The target is the bacterial toxin RelG: MAWRAELSPRALKQLSKLDKPTARRIIDYLRETASGEDPRSRGKGLTGNLAGLWRYRVGNYRIIASIEDDELLILAINIDHRSRIYR

The starting nanobody, numbered sequentially along its chain: QVQLVESGGGLVQPGGSLRLSCAASGFTFEYRAMNWVRQPPGKGLEWVSGISDDGNTTTYADSVEGRFTIIRDNDKKMVYLQMTSLKTEDTAVYYCAREGYEIGDDGSETITVEGQGTQVTVSS

Predicted starting complex, target first:
Amino acid sequence: MAWRAELSPRALKQLSKLDKPTARRIIDYLRETASGEDPRSRGKGLTGNLAGLWRYRVGNYRIIASIEDDELLILAINIDHRSRIYR
Amino acid sequence: QVQLVESGGGLVQPGGSLRLSCAASGFTFEYRAMNWVRQPPGKGLEWVSGISDDGNTTTYADSVEGRFTIIRDNDKKMVYLQMTSLKTEDTAVYYCAREGYEIGDDGSETITVEGQGTQVTVSS
Repeated sequence: MAWRAELSPRALKQLSKLDKPTARRIIDYLRETASGEDPRSRGKGLTGNLAGLWRYRVGNYRIIASIEDDELLILAINIDHRSRIYR
Repeated sequence: QVQLVESGGGLVQPGGSLRLSCAASGFTFEYRAMNWVRQPPGKGLEWVSGISDDGNTTTYADSVEGRFTIIRDNDKKMVYLQMTSLKTEDTAVYYCAREGYEIGDDGSETITVEGQGTQVTVSS
């Protein structure tokens, strides 16, 4: 059973704005997660207005994904910096 | 189950207009860029038009730019293709397709045809 990972247009654009080492870490994380047997073995299910979505963390970045079980697909839809802006 | 159901095709005269519809279900439509592709008689698939997941960016093949308009409605999970000034060379089966950017050793953009298509025939 083989999972795959894809990027939404928004996530692809967000990733393209990151420095290459950071983008590589995020890509490698998603690839590694898809190569496992259970994409939910990492990360956390979200609630509220994001209920049904999944969150992964890579360093200071948060990846929001839609896990599509029927397609064996991890679709990254948002990649943002987990800002610790002190305000 | 992923489904894309195209409709709205028909027989029209050159210069006529048609509006194609694509109803999507079984996947998170609002996170996907969508495309129209077509297959003319006896030929392979030809890309026609694309629209971003939020609907704010549209692209068109040179052969249809100015004549065709792609539209999406994320609440209804619909994609449309408004066709005007139709020419005989627009005769084809038209498919809507999901766009993906697959992560791998050399990530690639894919366009996936999953429906039966809708026939457009432009003939005098």

All structures and binding changes here are a model's predictions for each variant, not measurements.

The first candidate, Y31H, puts a smaller, more polar ring in the binder's CDR1 and ranks lower than the starting design, our initial baseline. Neither version is placed reliably on RelG, so contacts cannot explain the difference.

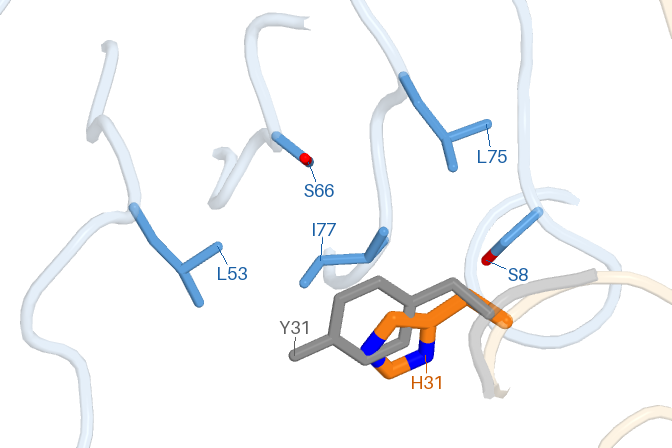
Y31H near target Ser8, Leu53, Ser66, Leu75 and Ile77, with the old side chain in gray, the new one in orange and target residues in blue. These views use one predicted model apiece and draw its polar contacts as dashes; only those that persist from model to model count as bonds in the text.

Y31L, an aliphatic replacement at the same position, also ranks lower. The binding mode is still uncertain and offers no explanation, and the binder keeps Tyr31.

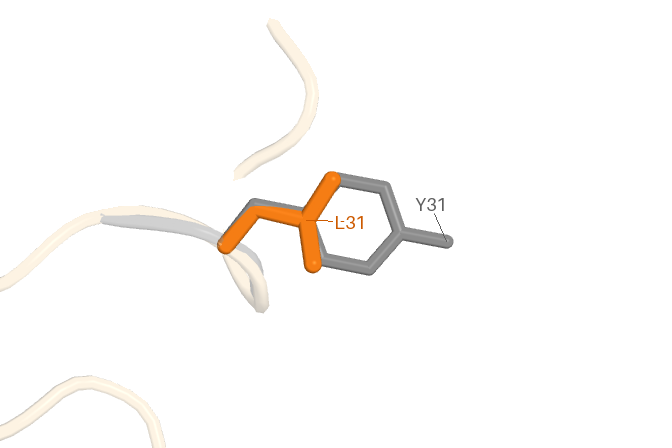
Y31L, with the old binder overlaid on the new pose and no target residue near enough to draw.

Combining D53R in CDR2 with R98E, G100R and G104D in CDR3 lowers the ranking. These substitutions reverse two charges and replace two flexible glycines with charged residues, but without a trustworthy complex, none can be singled out.

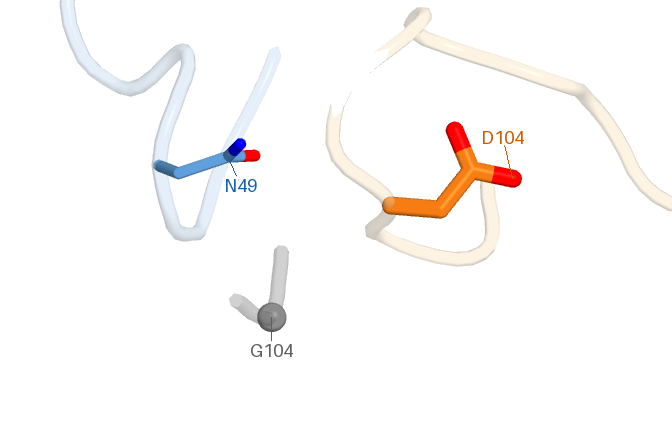
G104D near target Asn49, with the old binder overlaid on the new pose.

R98K, at the base of CDR3, ranks lower. Lysine keeps the positive charge while giving up arginine's broader hydrogen-bonding group, though the docking remains too uncertain to say whether that matters.

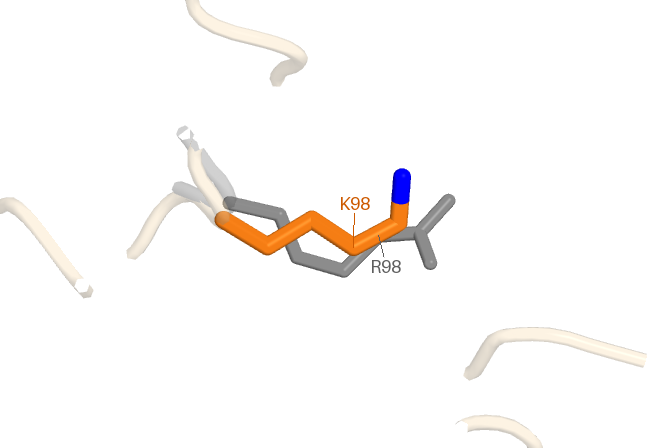
R98K, with the old binder superimposed on the new pose and no target residue within drawing range.

With G107I in CDR3, the candidate ranks far higher. The glycine version has no dependable placement, whereas Ile107 nestles against target Leu7, Leu12 and Ile27. A branched hydrocarbon suits this greasy patch, and burying it probably anchors the loop. This becomes the baseline.

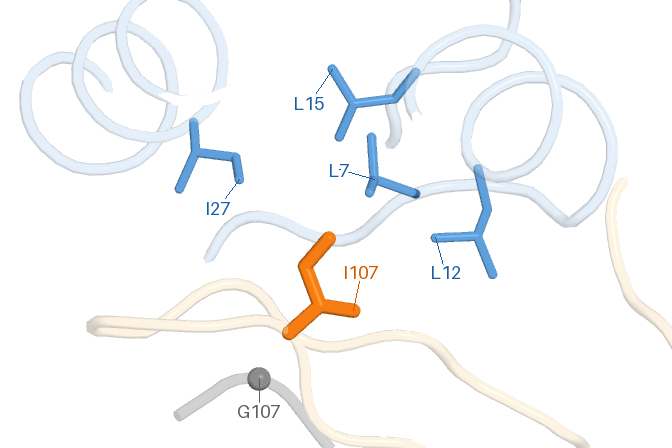
G107I among target Leu7, Leu12, Leu15 and Ile27.

R32I in CDR1 ranks far lower than the new baseline. Binder Arg32 forms a salt bridge with target Glu6, while lying near the like-charged target Arg4; isoleucine only grazes target Ser8 and Leu75. Binder Thr28 also loses its hydrogen bond to target Glu68, and binder Tyr31 leaves target Ser66 and Leu75 for Arg10. Binder Gln1 now meets target Asp70 and binder Asp53 pairs with target Arg10, but these gains apparently do not offset the disturbance to CDR1.

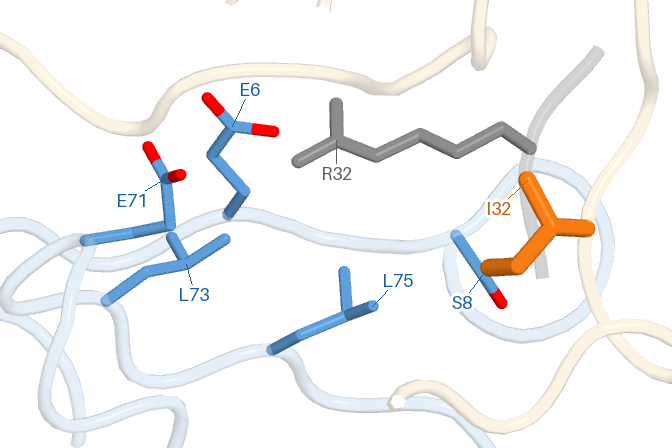
R32I with target Glu6, Ser8, Glu71, Leu73 and Leu75.

R32Y leaves the ranking essentially unchanged. Tyrosine trades the salt bridge to target Glu6 for packing against target Leu75, and removes a positive charge near target Arg4. The hydrogen bond from binder Thr28 to target Glu68 disappears, and binder Glu102 comes close to the like-charged Glu6. Gains and losses plausibly cancel, and the baseline keeps Arg32.

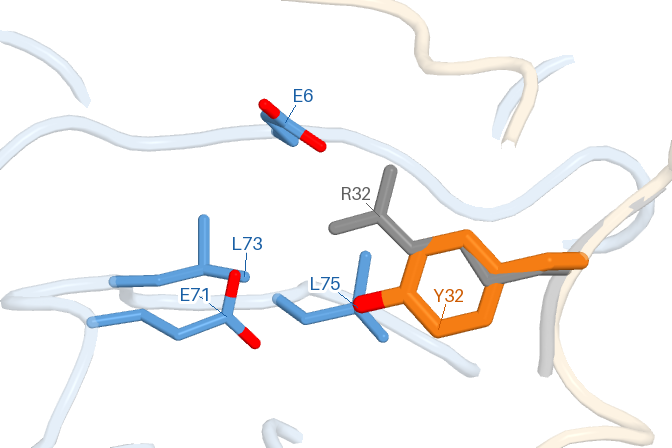
R32Y with target Glu6, Glu71, Leu73 and Leu75.

A candidate carrying R98H, G104D, D105F and I107W in CDR3 ranks far lower. In the baseline, binder Arg98 makes a salt bridge with target Glu71 despite the nearby target Arg4, and binder Gly104 and Asp105 form backbone hydrogen bonds to target Arg31 and Arg24, respectively. With these residues and the hydrophobic Ile107 all replaced, the nanobody no longer docks convincingly. Any of the substitutions could be responsible.

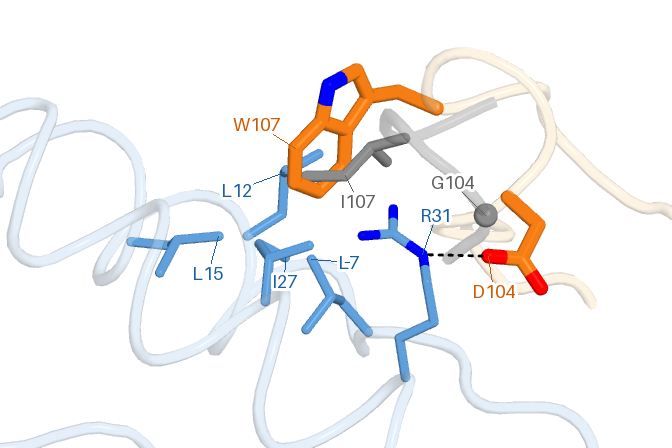
I107W and G104D with target Leu7, Leu12, Leu15, Ile27 and Arg31.

Y31F, R32P, R98E and Y101R together send the ranking far lower. In the baseline, binder Tyr31 rests on target Ser66, Leu75 and Ile77, while binder Tyr101 pairs its backbone with target Leu7 and covers Leu7, Pro9 and Leu12. The variant has no reliable placement. Putting a charge on that nonpolar surface and removing the arginines that pair with target Glu6 and Glu71 are plausible causes, but they cannot be separated here.

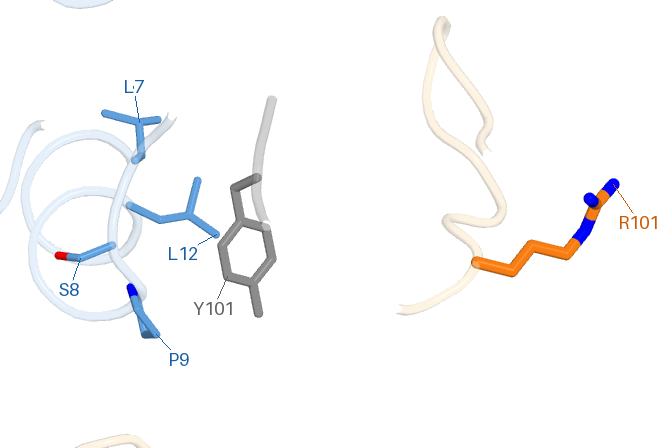
Y101R near target Leu7, Ser8, Pro9 and Leu12, with the variant overlaid on the earlier design's pose.

G100S in CDR3 ranks higher and is carried forward. Serine, like glycine, only brushes target Glu6, so direct contact explains little. Elsewhere, binder Thr28 gains packing against target Glu68, and binder Glu102 approaches the like-charged Glu6. Serine may help by restricting the loop's flexibility.

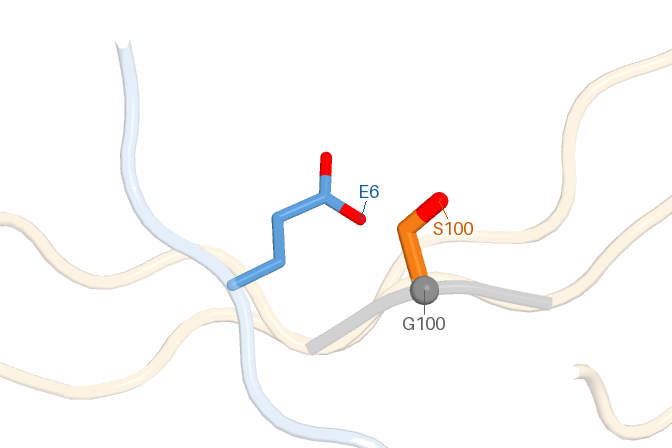
G100S beside target Glu6.

The CDR3 substitution I103N ranks far lower. Binder Ile103 makes a main-chain hydrogen bond with the backbone of target Ala5 and packs among Ala5, Leu7, Leu30 and Arg31. With asparagine, the complex becomes uncertain. The two side chains are similar in size, which suggests that this largely nonpolar site tolerates a polar amide poorly.

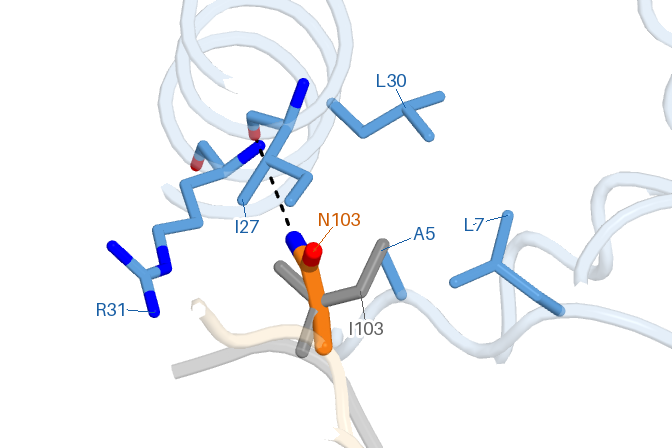
I103N among target Ala5, Leu7, Ile27, Leu30 and Arg31.

Back in CDR1, R32F ranks far lower. Phenylalanine gives up the salt bridge to target Glu6 and lies against target Leu75 and Ile77, and the nanobody shifts. Binder Val2 loses target Glu71, and binder Thr28 loses target Glu68. In exchange, binder Ala33 meets target Pro9, while binder Asp53 and Arg98 form salt bridges with target Arg10 and Glu68, respectively. Tyrosine is tolerated on the previous baseline, so the lost Glu6 bridge alone is an unlikely explanation. A wholly nonpolar residue here, whether phenylalanine or isoleucine, may favor a poorer arrangement.

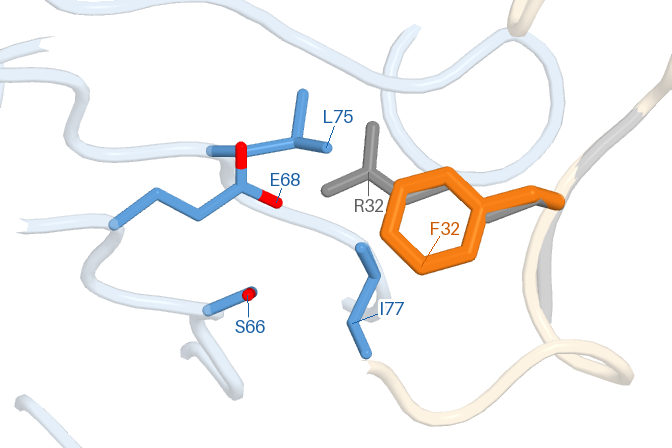
R32F near target Ser66, Glu68, Leu75 and Ile77, with the old binder overlaid on the new pose.

Reversing a CDR3 charge with E102R moves the design higher. Binder Glu102 sits against target Glu6, acid beside acid, whereas Arg102 packs against both Glu6 and target Arg4. No new salt bridge appears, so relief of repulsion is a likely reason. Arg102 joins the baseline.

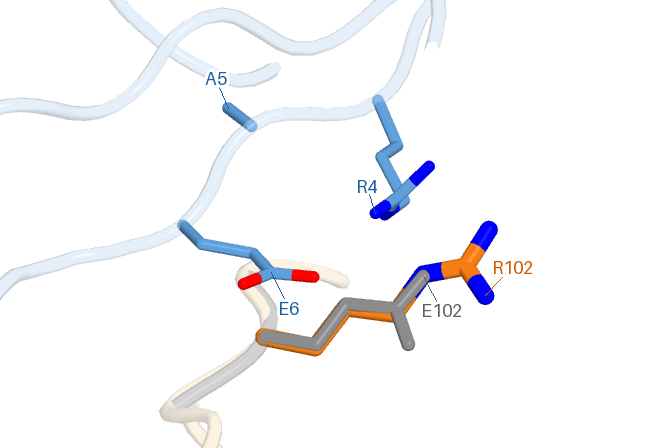
E102R with target Arg4, Ala5 and Glu6.

The next candidate combines T28S, R32Y and A33I in CDR1 with E109K in CDR3, and it ranks higher. Binder Ser28 keeps the hydrogen bond to target Glu68 without threonine's packing, and binder Tyr32 again exchanges the Glu6 salt bridge for contact with target Leu75. Binder Ile33 presses on target Pro9, which alanine scarcely reaches. Position 109 makes no consistent contact before or after. Binder Tyr31 and Arg102 lose their packing on target Ser66 and Glu6, respectively. Better nonpolar coverage may explain the gain, but no substitution can take individual credit. All four are kept.

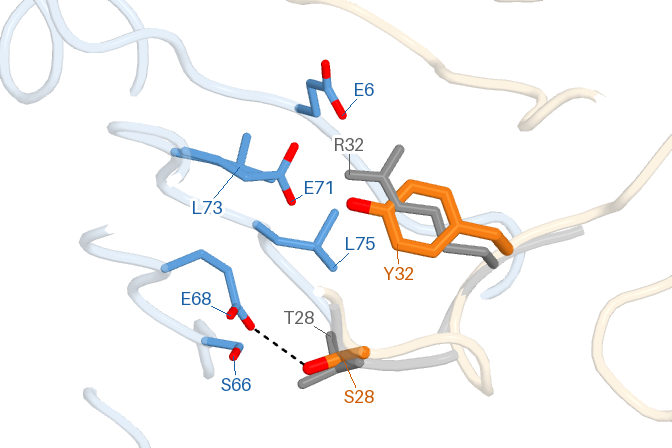
R32Y and T28S with target Glu6, Ser66, Glu68, Glu71, Leu73 and Leu75.

I33M, Y101F, G104M and I107W, made together, rank lower. Much is preserved: binder Met33 still touches target Pro9, binder Phe101 keeps tyrosine's contacts and adds target Ser8, and binder Met104 retains the backbone hydrogen bond to target Arg31, which binder Asp105 now also makes. However, Trp107 contacts target Leu7 and Leu12 without reaching Ile27. The bulky ring may fit less well, though the other substitutions could contribute.

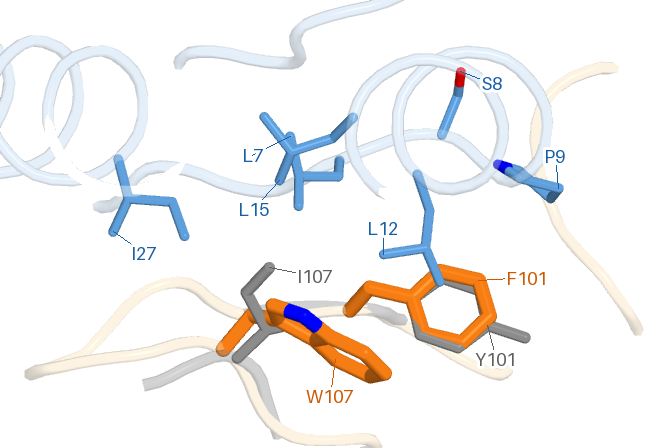
Y101F and I107W with target Leu7, Ser8, Pro9, Leu12, Leu15 and Ile27.

On its own, I107F ranks lower too. Like tryptophan, phenylalanine keeps target Leu7 and Leu12 but loses Ile27, and the backbone hydrogen bond from binder Asp105 to target Arg24 also goes. This suggests that the patch selects for shape as well as hydrophobicity, and Ile107 stays.

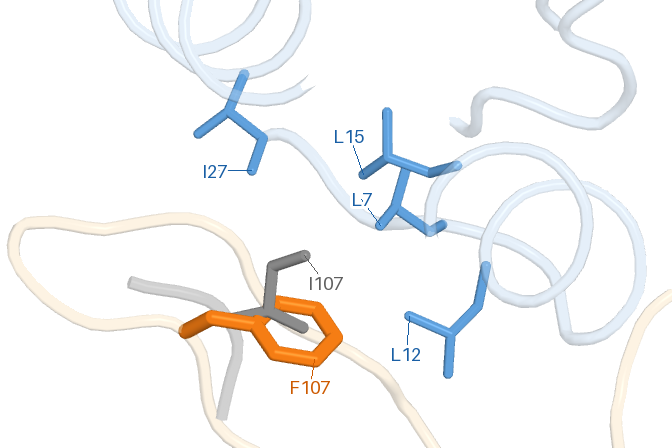
I107F among target Leu7, Leu12, Leu15 and Ile27.

The best design overall carries T28S, R32Y, A33I, G100S, E102R, G107I and E109K. It ranks far higher than the start and has a confidently predicted interface.

Its sequence is: QVQLVESGGGLVQPGGSLRLSCAASGFSFEYYIMNWVRQPPGKGLEWVSGISDDGNTTTYADSVEGRFTIIRDNDKKMVYLQMTSLKTEDTAVYYCARESYRIGDDISKTITVEGQGTQVTVSS

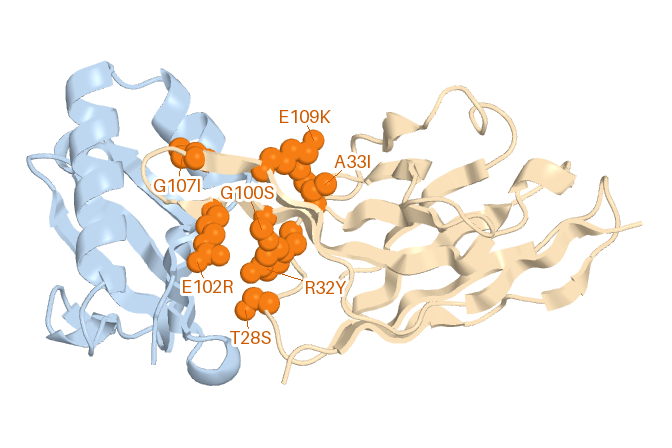
The final complex, with RelG in pale blue, the nanobody in pale orange and side chains that differ from the start as orange spheres.

For RelG, the predictions favor a CDR3 that pairs its backbone with the target's N-terminal strand and covers the neighboring hydrophobic patch. Binder Tyr101 and Ile103 hydrogen-bond to target Leu7 and Ala5, and together with binder Ile107 they cover target Leu7, Pro9, Leu12, Ile27 and Leu30. Branched aliphatic side chains at 103 and 107 have the clearest support, and serine over glycine at 100 and arginine over glutamate at 102 each help individually. Around this core, the binder backbone at 104 and 105 engages target Arg31 and Arg24, while binder Asp106 and Arg98 form salt bridges with target Arg24 and Glu71.

In CDR1, the favored design offers a small hydroxyl residue at 28 for target Glu68, tyrosines at 31 and 32 for the target's Leu75 and Ile77 surface, and isoleucine at 33 for target Pro9, although the changes in this loop show a gain only as part of a group. The predictions argue against a polar amide at 103, glycine or a large aromatic ring at 107, an acid at 102, and isoleucine or phenylalanine at 32.